Mutating an antibody against ribosomal protein bS20

Our target was the small ribosomal subunit protein bS20 from the PVC group, with this sequence: MPHHQAQKKSLRQDAKRYERNRSAKSRVRTLEKKLRATLAKGDVEGARAQFKDVQKALDHAKSRKLLKAETVSRKKGQLAKHVNALAASSAQ

The binder was an antibody Fv, which began as follows: VH: QVQLQQSGAELVRPGTSVKMSCKAAGYNFKNHFMGWIKQRPGHGLEWIGDIHPASGMINYNEKFKVKATLTADTSSVTAYMQLSSLTSEDSAIYYCTRGQGRLIAYWGQGTLVTVSA VL: DIVMTQSPSSLAMSVGQKVTLSCKSSQSLFYSRDGKNLLAWYQQKPGQSPKMLVYFASTRDSGVPDRFIGSGSGTDFTLTISSVQAEDLADYFCQQSDDLPFTFGAGTKLELK

Predicted structure:
Amino acid sequence: MPHHQAQKKSLRQDAKRYERNRSAKSRVRTLEKKLRATLAKGDVEGARAQFKDVQKALDHAKSRKLLKAETVSRKKGQLAKHVNALAASSAQ
Amino acid sequence: QVQLQQSGAELVRPGTSVKMSCKAAGYNFKNHFMGWIKQRPGHGLEWIGDIHPASGMINYNEKFKVKATLTADTSSVTAYMQLSSLTSEDSAIYYCTRGQGRLIAYWGQGTLVTVSA
Amino acid sequence: DIVMTQSPSSLAMSVGQKVTLSCKSSQSLFYSRDGKNLLAWYQQKPGQSPKMLVYFASTRDSGVPDRFIGSGSGTDFTLTISSVQAEDLADYFCQQSDDLPFTFGAGTKLELK
Repeated sequence: MPHHQAQKKSLRQDAKRYERNRSAKSRVRTLEKKLRATLAKGDVEGARAQFKDVQKALDHAKSRKLLKAETVSRKKGQLAKHVNALAASSAQ
Repeated sequence: QVQLQQSGAELVRPGTSVKMSCKAAGYNFKNHFMGWIKQRPGHGLEWIGDIHPASGMINYNEKFKVKATLTADTSSVTAYMQLSSLTSEDSAIYYCTRGQGRLIAYWGQGTLVTVSA
Repeated sequence: DIVMTQSPSSLAMSVGQKVTLSCKSSQSLFYSRDGKNLLAWYQQKPGQSPKMLVYFASTRDSGVPDRFIGSGSGTDFTLTISSVQAEDLADYFCQQSDDLPFTFGAGTKLELK
């Protein structure tokens, strides 16, 4: 009885963890795609706002160990470079 | 005024690669996305991708991600597209384009690529 | 990918007639940050590059005659040519710039009857 109950609880917890981890990875990809589209449209202010959302999603994925710290830092740096370059292009 | 001057027509064999150019004038080249569009007779217009010369950002249509390679050279004010592993499906006119914000407002004259055995 | 559906595929008209071209998108093109629908119309004559006629669904590009009227919102858009001229005989494409990849309709060919 206790052994069987512990197995049921463990399987349910594993399924919850898998679902959260999958959702966190998918959110990063979705937000980055949205940011890239906004940059391609030349919408600097929209890109700045979405960059904040991408940074939060990347930090969340890092805290869950779904992405390594080096990967997160590199991706933040690349995206920041793109946002800053577009912002500098439109500054008058 | 914005000008986009593309390289001349190409007649090439299947399995080879081709690299075409788009020389820009009349605007600050590095500060604007340069896009590329494929047009085949009867198949309409397909956006291949774009590149931002200053930031190095490149967006590809997934359909062309393996086929096309986009580059830009700010010193020569020229964007390039290389097409690899050519097949008859790659025979088309290819346009370079410059956006104006959200708009594809400026088009080069097109580069005709013919892939023939 | 956002699918752009144009109709009709071709249309034969006489000079002076009113023409209405349809473009439908598989999802809304409304960009809330701008309050604009990110839909453009292009004209292409044989041997030439496309030329933008209308952007933001209803704004004519500089130098485009008043007879070209873009309208619609969300997923349903039209280009109306109020009185067709001989020089208007061309292919017409709609294009969305709301999401990557940017996509075009298959086009409408406008011919002289």

The site spanned two stretches of the target. One ran from helical R36, L39, A40 and K41, through a loop at G42 and D43, into the next helix. The other was the C-terminal helix around H82 and S89. At the start, the heavy chain reached both stretches, while the light chain lay along the first.

I'll call antibody residues heavy or light, numbered sequentially along each chain; residues with no chain name belong to the target. Every structure and outcome here was computed, and none was measured. Each candidate was made from the best design so far, the parent sequence, and compared with it.

Let's begin with heavy N31S, in CDR-H1. In the prediction, this variant looked like neither a better nor a worse binder than the parent sequence. Asparagine had hydrogen-bonded to S89, and serine lost the bond but stayed in contact, so the bond probably contributed little. The mutation was not kept.

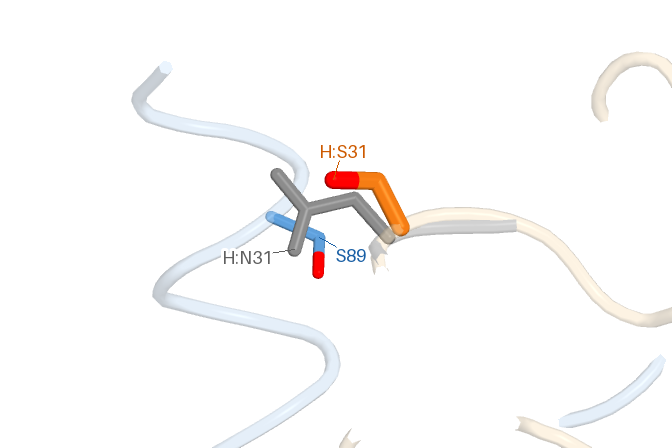
Heavy N31S beside target S89, with the old side chain gray, the new one orange and the target blue. Here and below, any dashes link polar atoms that lie close in one sampled model; some don't hold up in repeat predictions, and the text doesn't count them.

Next came heavy S55I/G99R, in CDR-H2 and CDR-H3. With this pair adopted, the target was predicted to be held far more tightly. Isoleucine gave up serine's hydrogen bond to H82 but rested against both H82 and A85. Where glycine had made no lasting contact, arginine hydrogen-bonded to the backbone of A40 and K41. Carbonyls near the end of a helix often lack partners, which may explain why a long donor suited this spot.

The antibody also resettled, bringing heavy H32 against S89 and heavy M57 and N59 against A40. Neither mutation was tried alone, so the credit belongs to the pair. This candidate became the parent sequence.

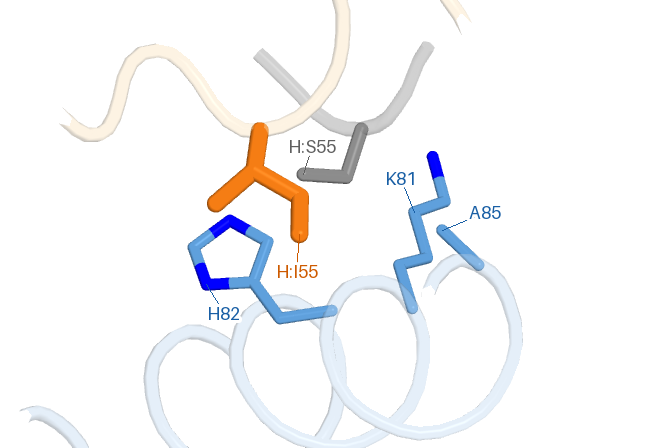
Heavy S55I with target K81, H82 and A85.

What heavy I55K/Q100E produced was much weaker predicted binding. Lysine kept the contact with A85 but lost H82. In CDR-H3, glutamine had been hydrogen-bonding to the backbone of Q92, whereas glutamate only grazed S89 and Q92. Glutamate cannot donate such a bond, and its charge may have been unwelcome near the target's C-terminus. The antibody moved as well, and heavy M57 left L39 and A40. Either mutation could have been responsible, and both were dropped.

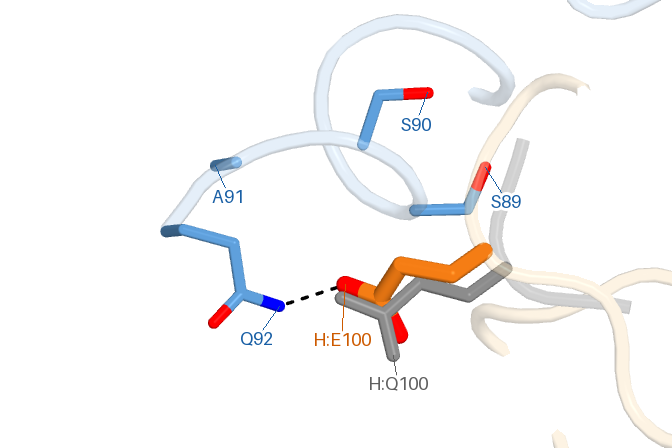
Heavy Q100E with target S89, S90, A91 and Q92.

The light D98Y variant, in CDR-L3, looked about as good a binder as the parent sequence when modelled. Aspartate had by now only a glancing contact with K41, and tyrosine did no more. A salt bridge appeared between light R33 and D43 without evident benefit, and the parent sequence stood.

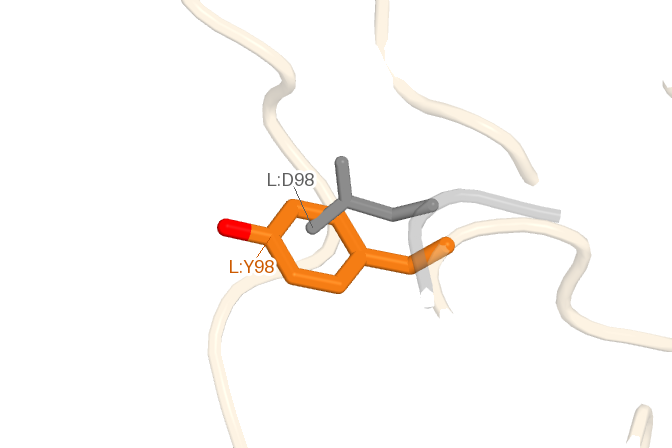
Light D98Y, with no target residue near enough to draw.

With light Y31N/D99T, the target was expected to be held more weakly. The CDR-L1 tyrosine had lain against D43 and hydrogen-bonded to it, while the shorter asparagine scarcely reached it. In CDR-L3, threonine gave up aspartate's salt bridge to K41. Either loss could have mattered, and new contacts with K41 elsewhere apparently did not compensate. The pair was set aside.

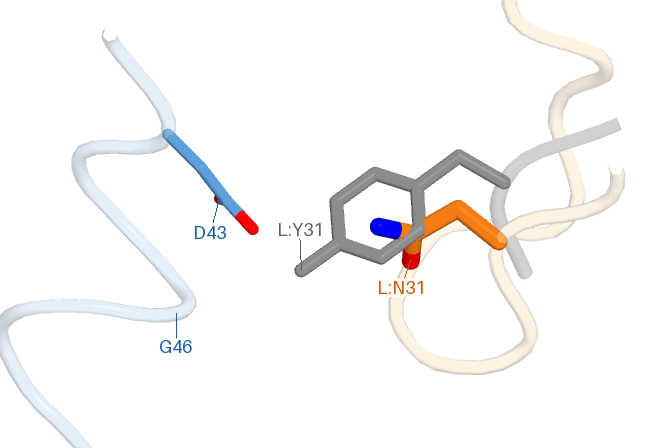
Light Y31N with target D43 and G46.

Light Y31F, on its own, produced essentially unaltered predicted binding. Phenylalanine lacks the hydroxyl, so it lost the hydrogen bond and only brushed D43. Meanwhile, light R33 formed a salt bridge with D43, and the like-charged light D34 no longer sat close to it. The hydrogen bond thus seemed dispensable, or at least replaceable. The parent sequence kept its tyrosine.

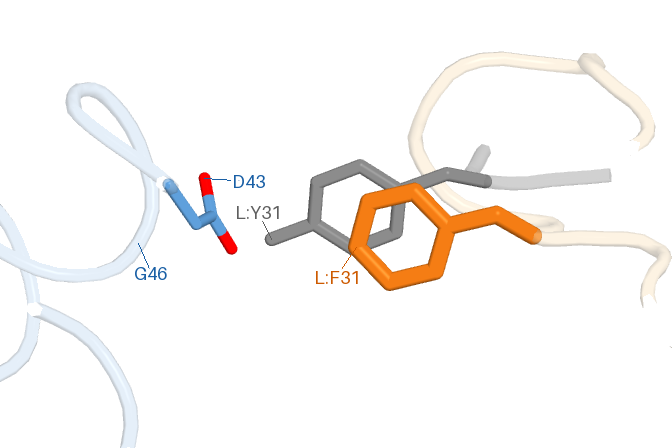
Light Y31F with target D43 and G46.

The heavy R102H/light D98L variant looked like a worse binder in the prediction. The CDR-H3 arginine had stretched along K41, G42 and D43, forming a salt bridge with D43. Histidine, shorter and mostly neutral, offered just a hydrogen bond to the K41 backbone. The leucine bonded to K41 through its own backbone. Since light position 98 had tolerated tyrosine, the lost arginine was the likelier cause, though the pair could not prove it. Neither mutation was retained.

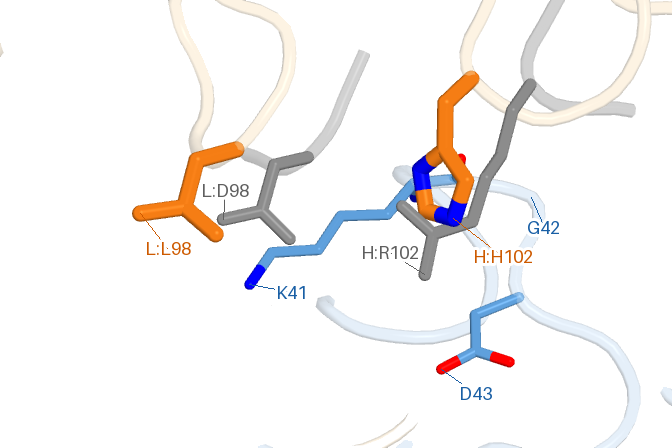
Heavy R102H/light D98L with target K41, G42 and D43.

With light L100I, in CDR-L3, the target was predicted to be held about equally tightly. Both side chains rested against A40, and light F102 gained contact with K41. This nonpolar spot appeared indifferent to where the side chain branched, and leucine stayed.

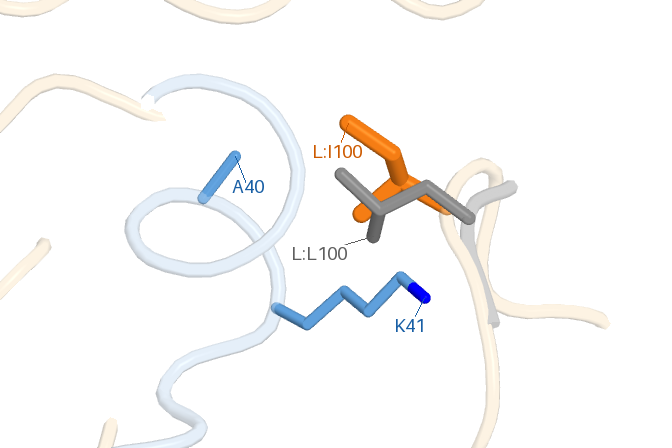
Light L100I with target A40 and K41.

What heavy R102I produced was far weaker computed binding. Isoleucine still touched K41 but lost G42, D43 and the salt bridge. Heavy Q100 also let go of Q92, and light R33 of E45. This single mutation suggested that the arginine both paired with D43 and helped seat the neighbouring loops. The parent sequence was unchanged.

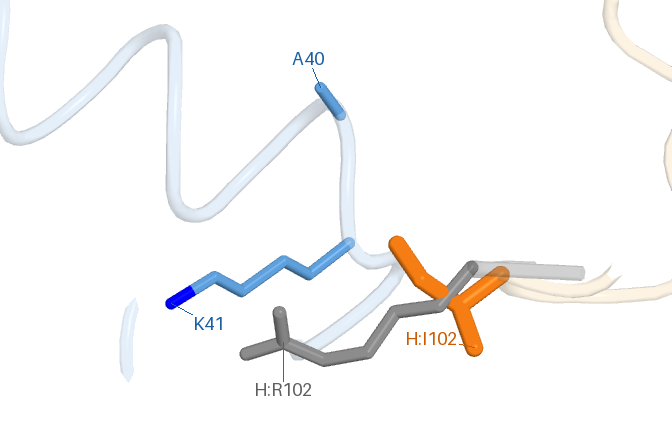
Heavy R102I with target A40 and K41, the old binder overlaid on the new pose.

The heavy R102Y variant looked like a worse binder than the parent sequence when modelled. Tyrosine reached both K41 and D43, which may be why it cost less than isoleucine, but it could not supply a salt bridge. Every replacement tried here had removed that charge pair, pointing to a need for positive charge as well as reach. Arginine remained.

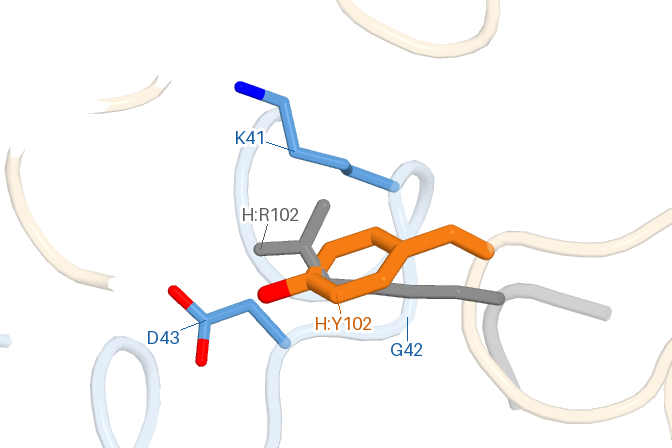
Heavy R102Y with target K41, G42 and D43.

Back in CDR-H1, adopting heavy N31Q/F33L was expected to leave the target held about as tightly as before. The backbone hydrogen bond from heavy position 31 to S89 gave way to faint contact with A85 and S89. Leucine lost the ring's contact with A40 and merely skimmed L86. Heavy H52 gained A85 and heavy I55 gained K81, perhaps balancing those losses. The pair was not carried forward.

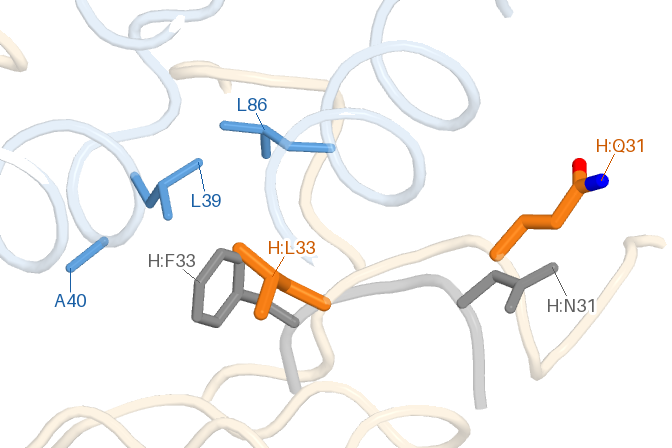
Heavy N31Q/F33L with target L39, A40 and L86.

Heavy N59Y/light F102L produced weaker predicted binding. In CDR-H2, tyrosine covered L39 as well as A40, but heavy M57 lost those same residues, as if the ring had displaced its neighbour. In CDR-L3, leucine lost phenylalanine's marginal contact with K41. The two effects could not be separated, and both mutations were discarded.

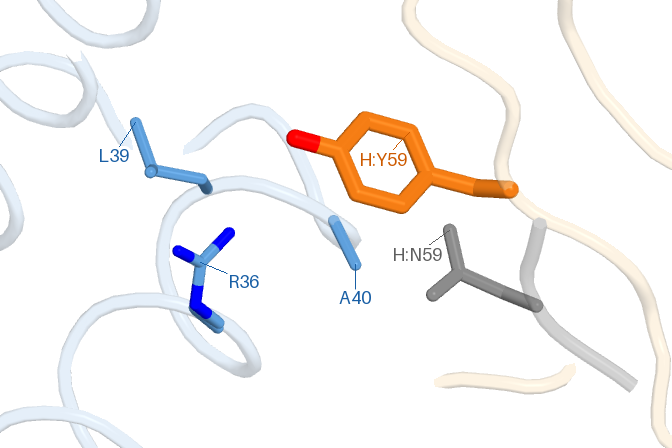
Heavy N59Y with target R36, L39 and A40.

The heavy H52F variant, in CDR-H2, looked like a better binder in the prediction. Histidine had hardly reached S89, whereas phenylalanine lay against A85, L86 and S89. Heavy Q100 also gained a hydrogen bond to the S90 backbone. Alanine and leucine make this face of the helix largely nonpolar, so a hydrophobic ring plausibly suited it better than a polar one. This candidate became the parent sequence, carrying heavy S55I/G99R with it.

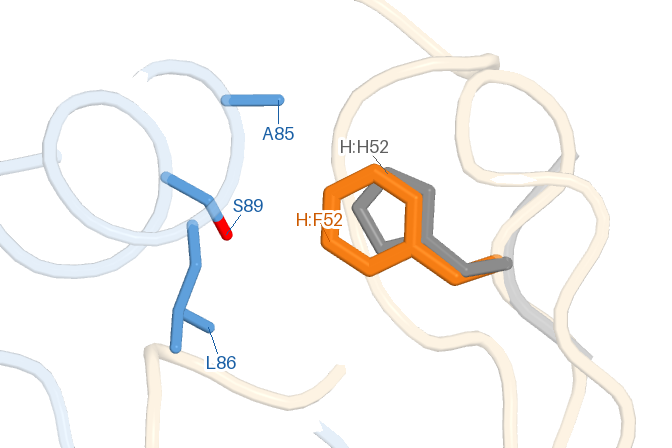
Heavy H52F with target A85, L86 and S89.

With light S97E, in CDR-L3, the target was predicted to be held about equally tightly. Neither serine nor glutamate made lasting contact with it, so the added charge presumably had little to act on. The mutation was not kept.

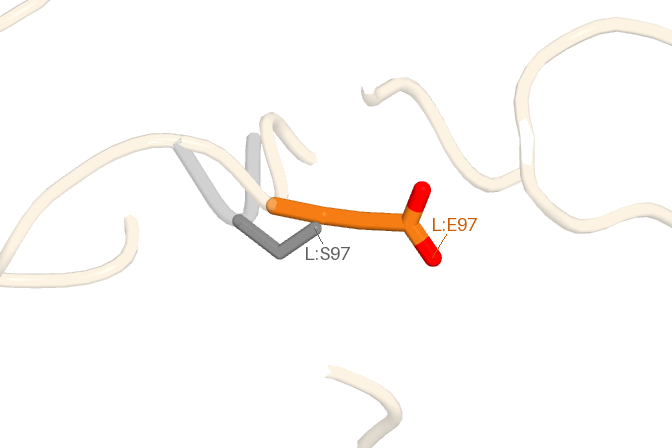
Light S97E, with no target residue near enough to draw.

What light S97T produced was practically unaltered modelled binding. Threonine also stayed clear of the target, consistent with a position outside the working interface. Serine remained.

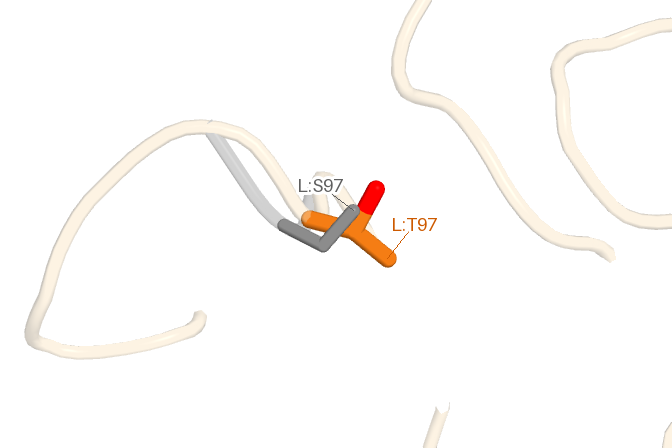
Light S97T, with no target residue within drawing range.

The heavy A54G/G101R variant looked neither better nor worse than the parent sequence in predicted binding. The new CDR-H2 glycine brushed K81, where alanine had made no regular contact. In CDR-H3, arginine replaced glycine's faint contacts by lying against G42, V44 and A87 and hydrogen-bonding to the backbone of A87 and S89. However, heavy N31 and F52 lost interactions with S89, and heavy H32 lost its bond to Q92. Gains and losses may have cancelled, and the parent sequence stood.

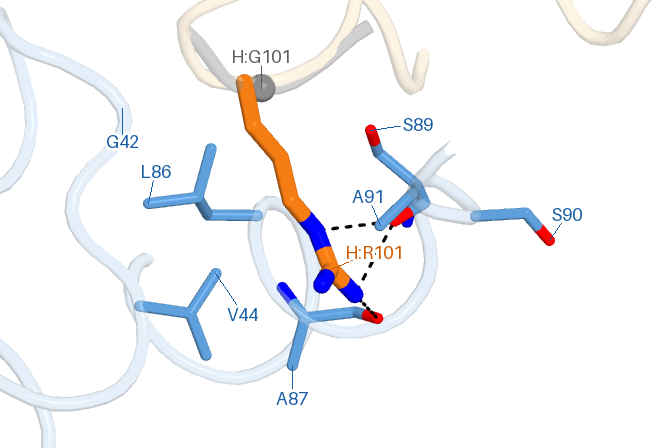
Heavy G101R with target residues including G42, V44, A87 and S89.

With heavy F33W/light R33Y, the target was expected to be held more weakly. Tryptophan still met A40, and the CDR-L1 tyrosine still met E45 and G46, so their direct contacts did not explain the result. Elsewhere, heavy F52 lost L86, heavy M57 lost R36, and heavy R102 came close to the like-charged K41. The pair may have disturbed the wider fit, and it was dropped.

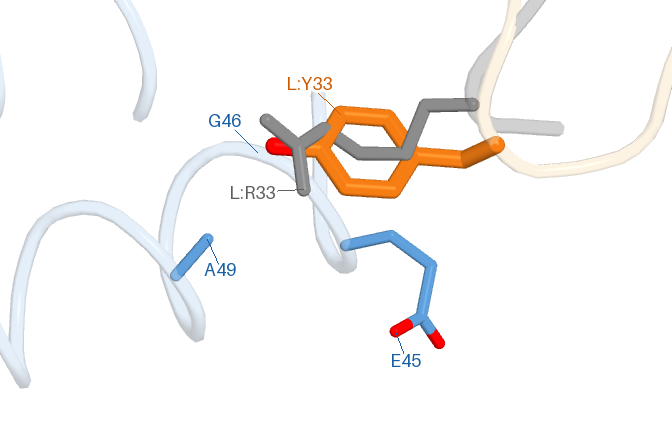
Light R33Y with target E45, G46 and A49.

What heavy F33K/light F102V produced was much weaker predicted binding. Lysine exchanged the ring's contact with A40 for hydrogen bonds to the backbone of L39 and A40, while valine lost the slight contact with K41. Heavy N31, H32 and F52 also lost interactions with S89 or Q92. Burying a charge or removing aromatic bulk could have been costly, but neither mutation was isolated. Neither was kept.

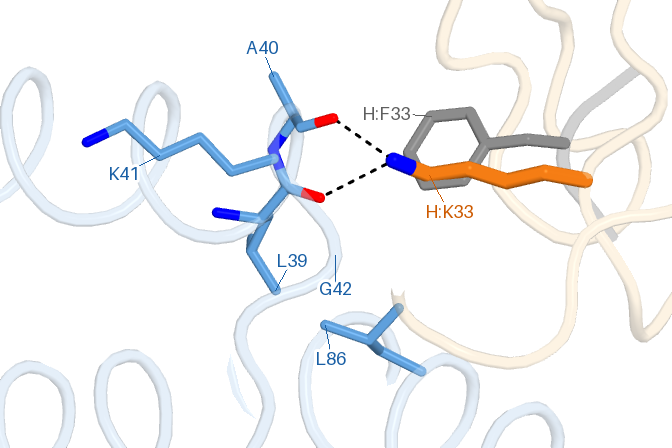
Heavy F33K with target L39, A40, K41, G42 and L86.

The best design overall therefore carried heavy H52F/S55I/G99R. It was predicted to bind far better than the starting antibody, with moderate confidence in the modelled interface.

Its sequence was: VH: QVQLQQSGAELVRPGTSVKMSCKAAGYNFKNHFMGWIKQRPGHGLEWIGDIFPAIGMINYNEKFKVKATLTADTSSVTAYMQLSSLTSEDSAIYYCTRRQGRLIAYWGQGTLVTVSA VL: DIVMTQSPSSLAMSVGQKVTLSCKSSQSLFYSRDGKNLLAWYQQKPGQSPKMLVYFASTRDSGVPDRFIGSGSGTDFTLTISSVQAEDLADYFCQQSDDLPFTFGAGTKLELK

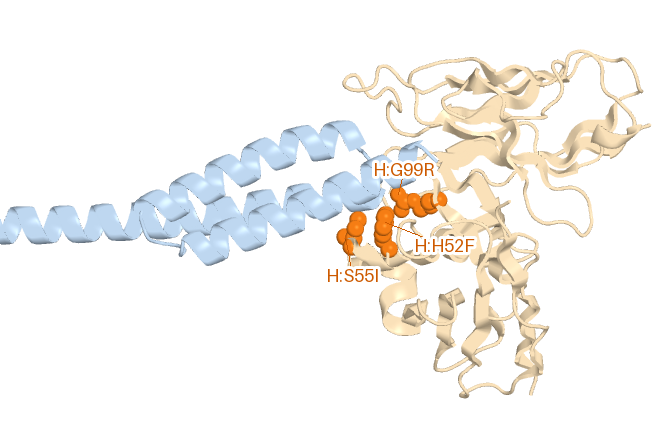
The whole final complex, with the target pale blue, the binder pale orange and side chains that differ from the start as orange spheres.

So what did this target want from a binder? Along the helix bearing H82, A85 and L86, the predictions favored hydrophobic side chains: phenylalanine at heavy 52 and isoleucine at heavy 55. From A40 to D43, they favored long, positive donors: arginine at heavy 99 for the backbone and arginine at heavy 102 for the acidic side chain. The evidence was cleanest for heavy 52 and 102, since heavy 55 and 99 improved only as a pair. Around these, heavy F33, heavy M57 and light L100 gave A40 nonpolar cover, and the neutral amide of heavy Q100 engaged the target's tail.

The predictions argued against giving up the salt bridge to D43 at heavy 102. Less directly, paired mutations argued against charges at heavy 33, 55 and 100, extra bulk beside A40, and shrinking light F102. Light 97 and 98 offered no gain, and new contacts did not reliably help when they came at a neighbour's expense.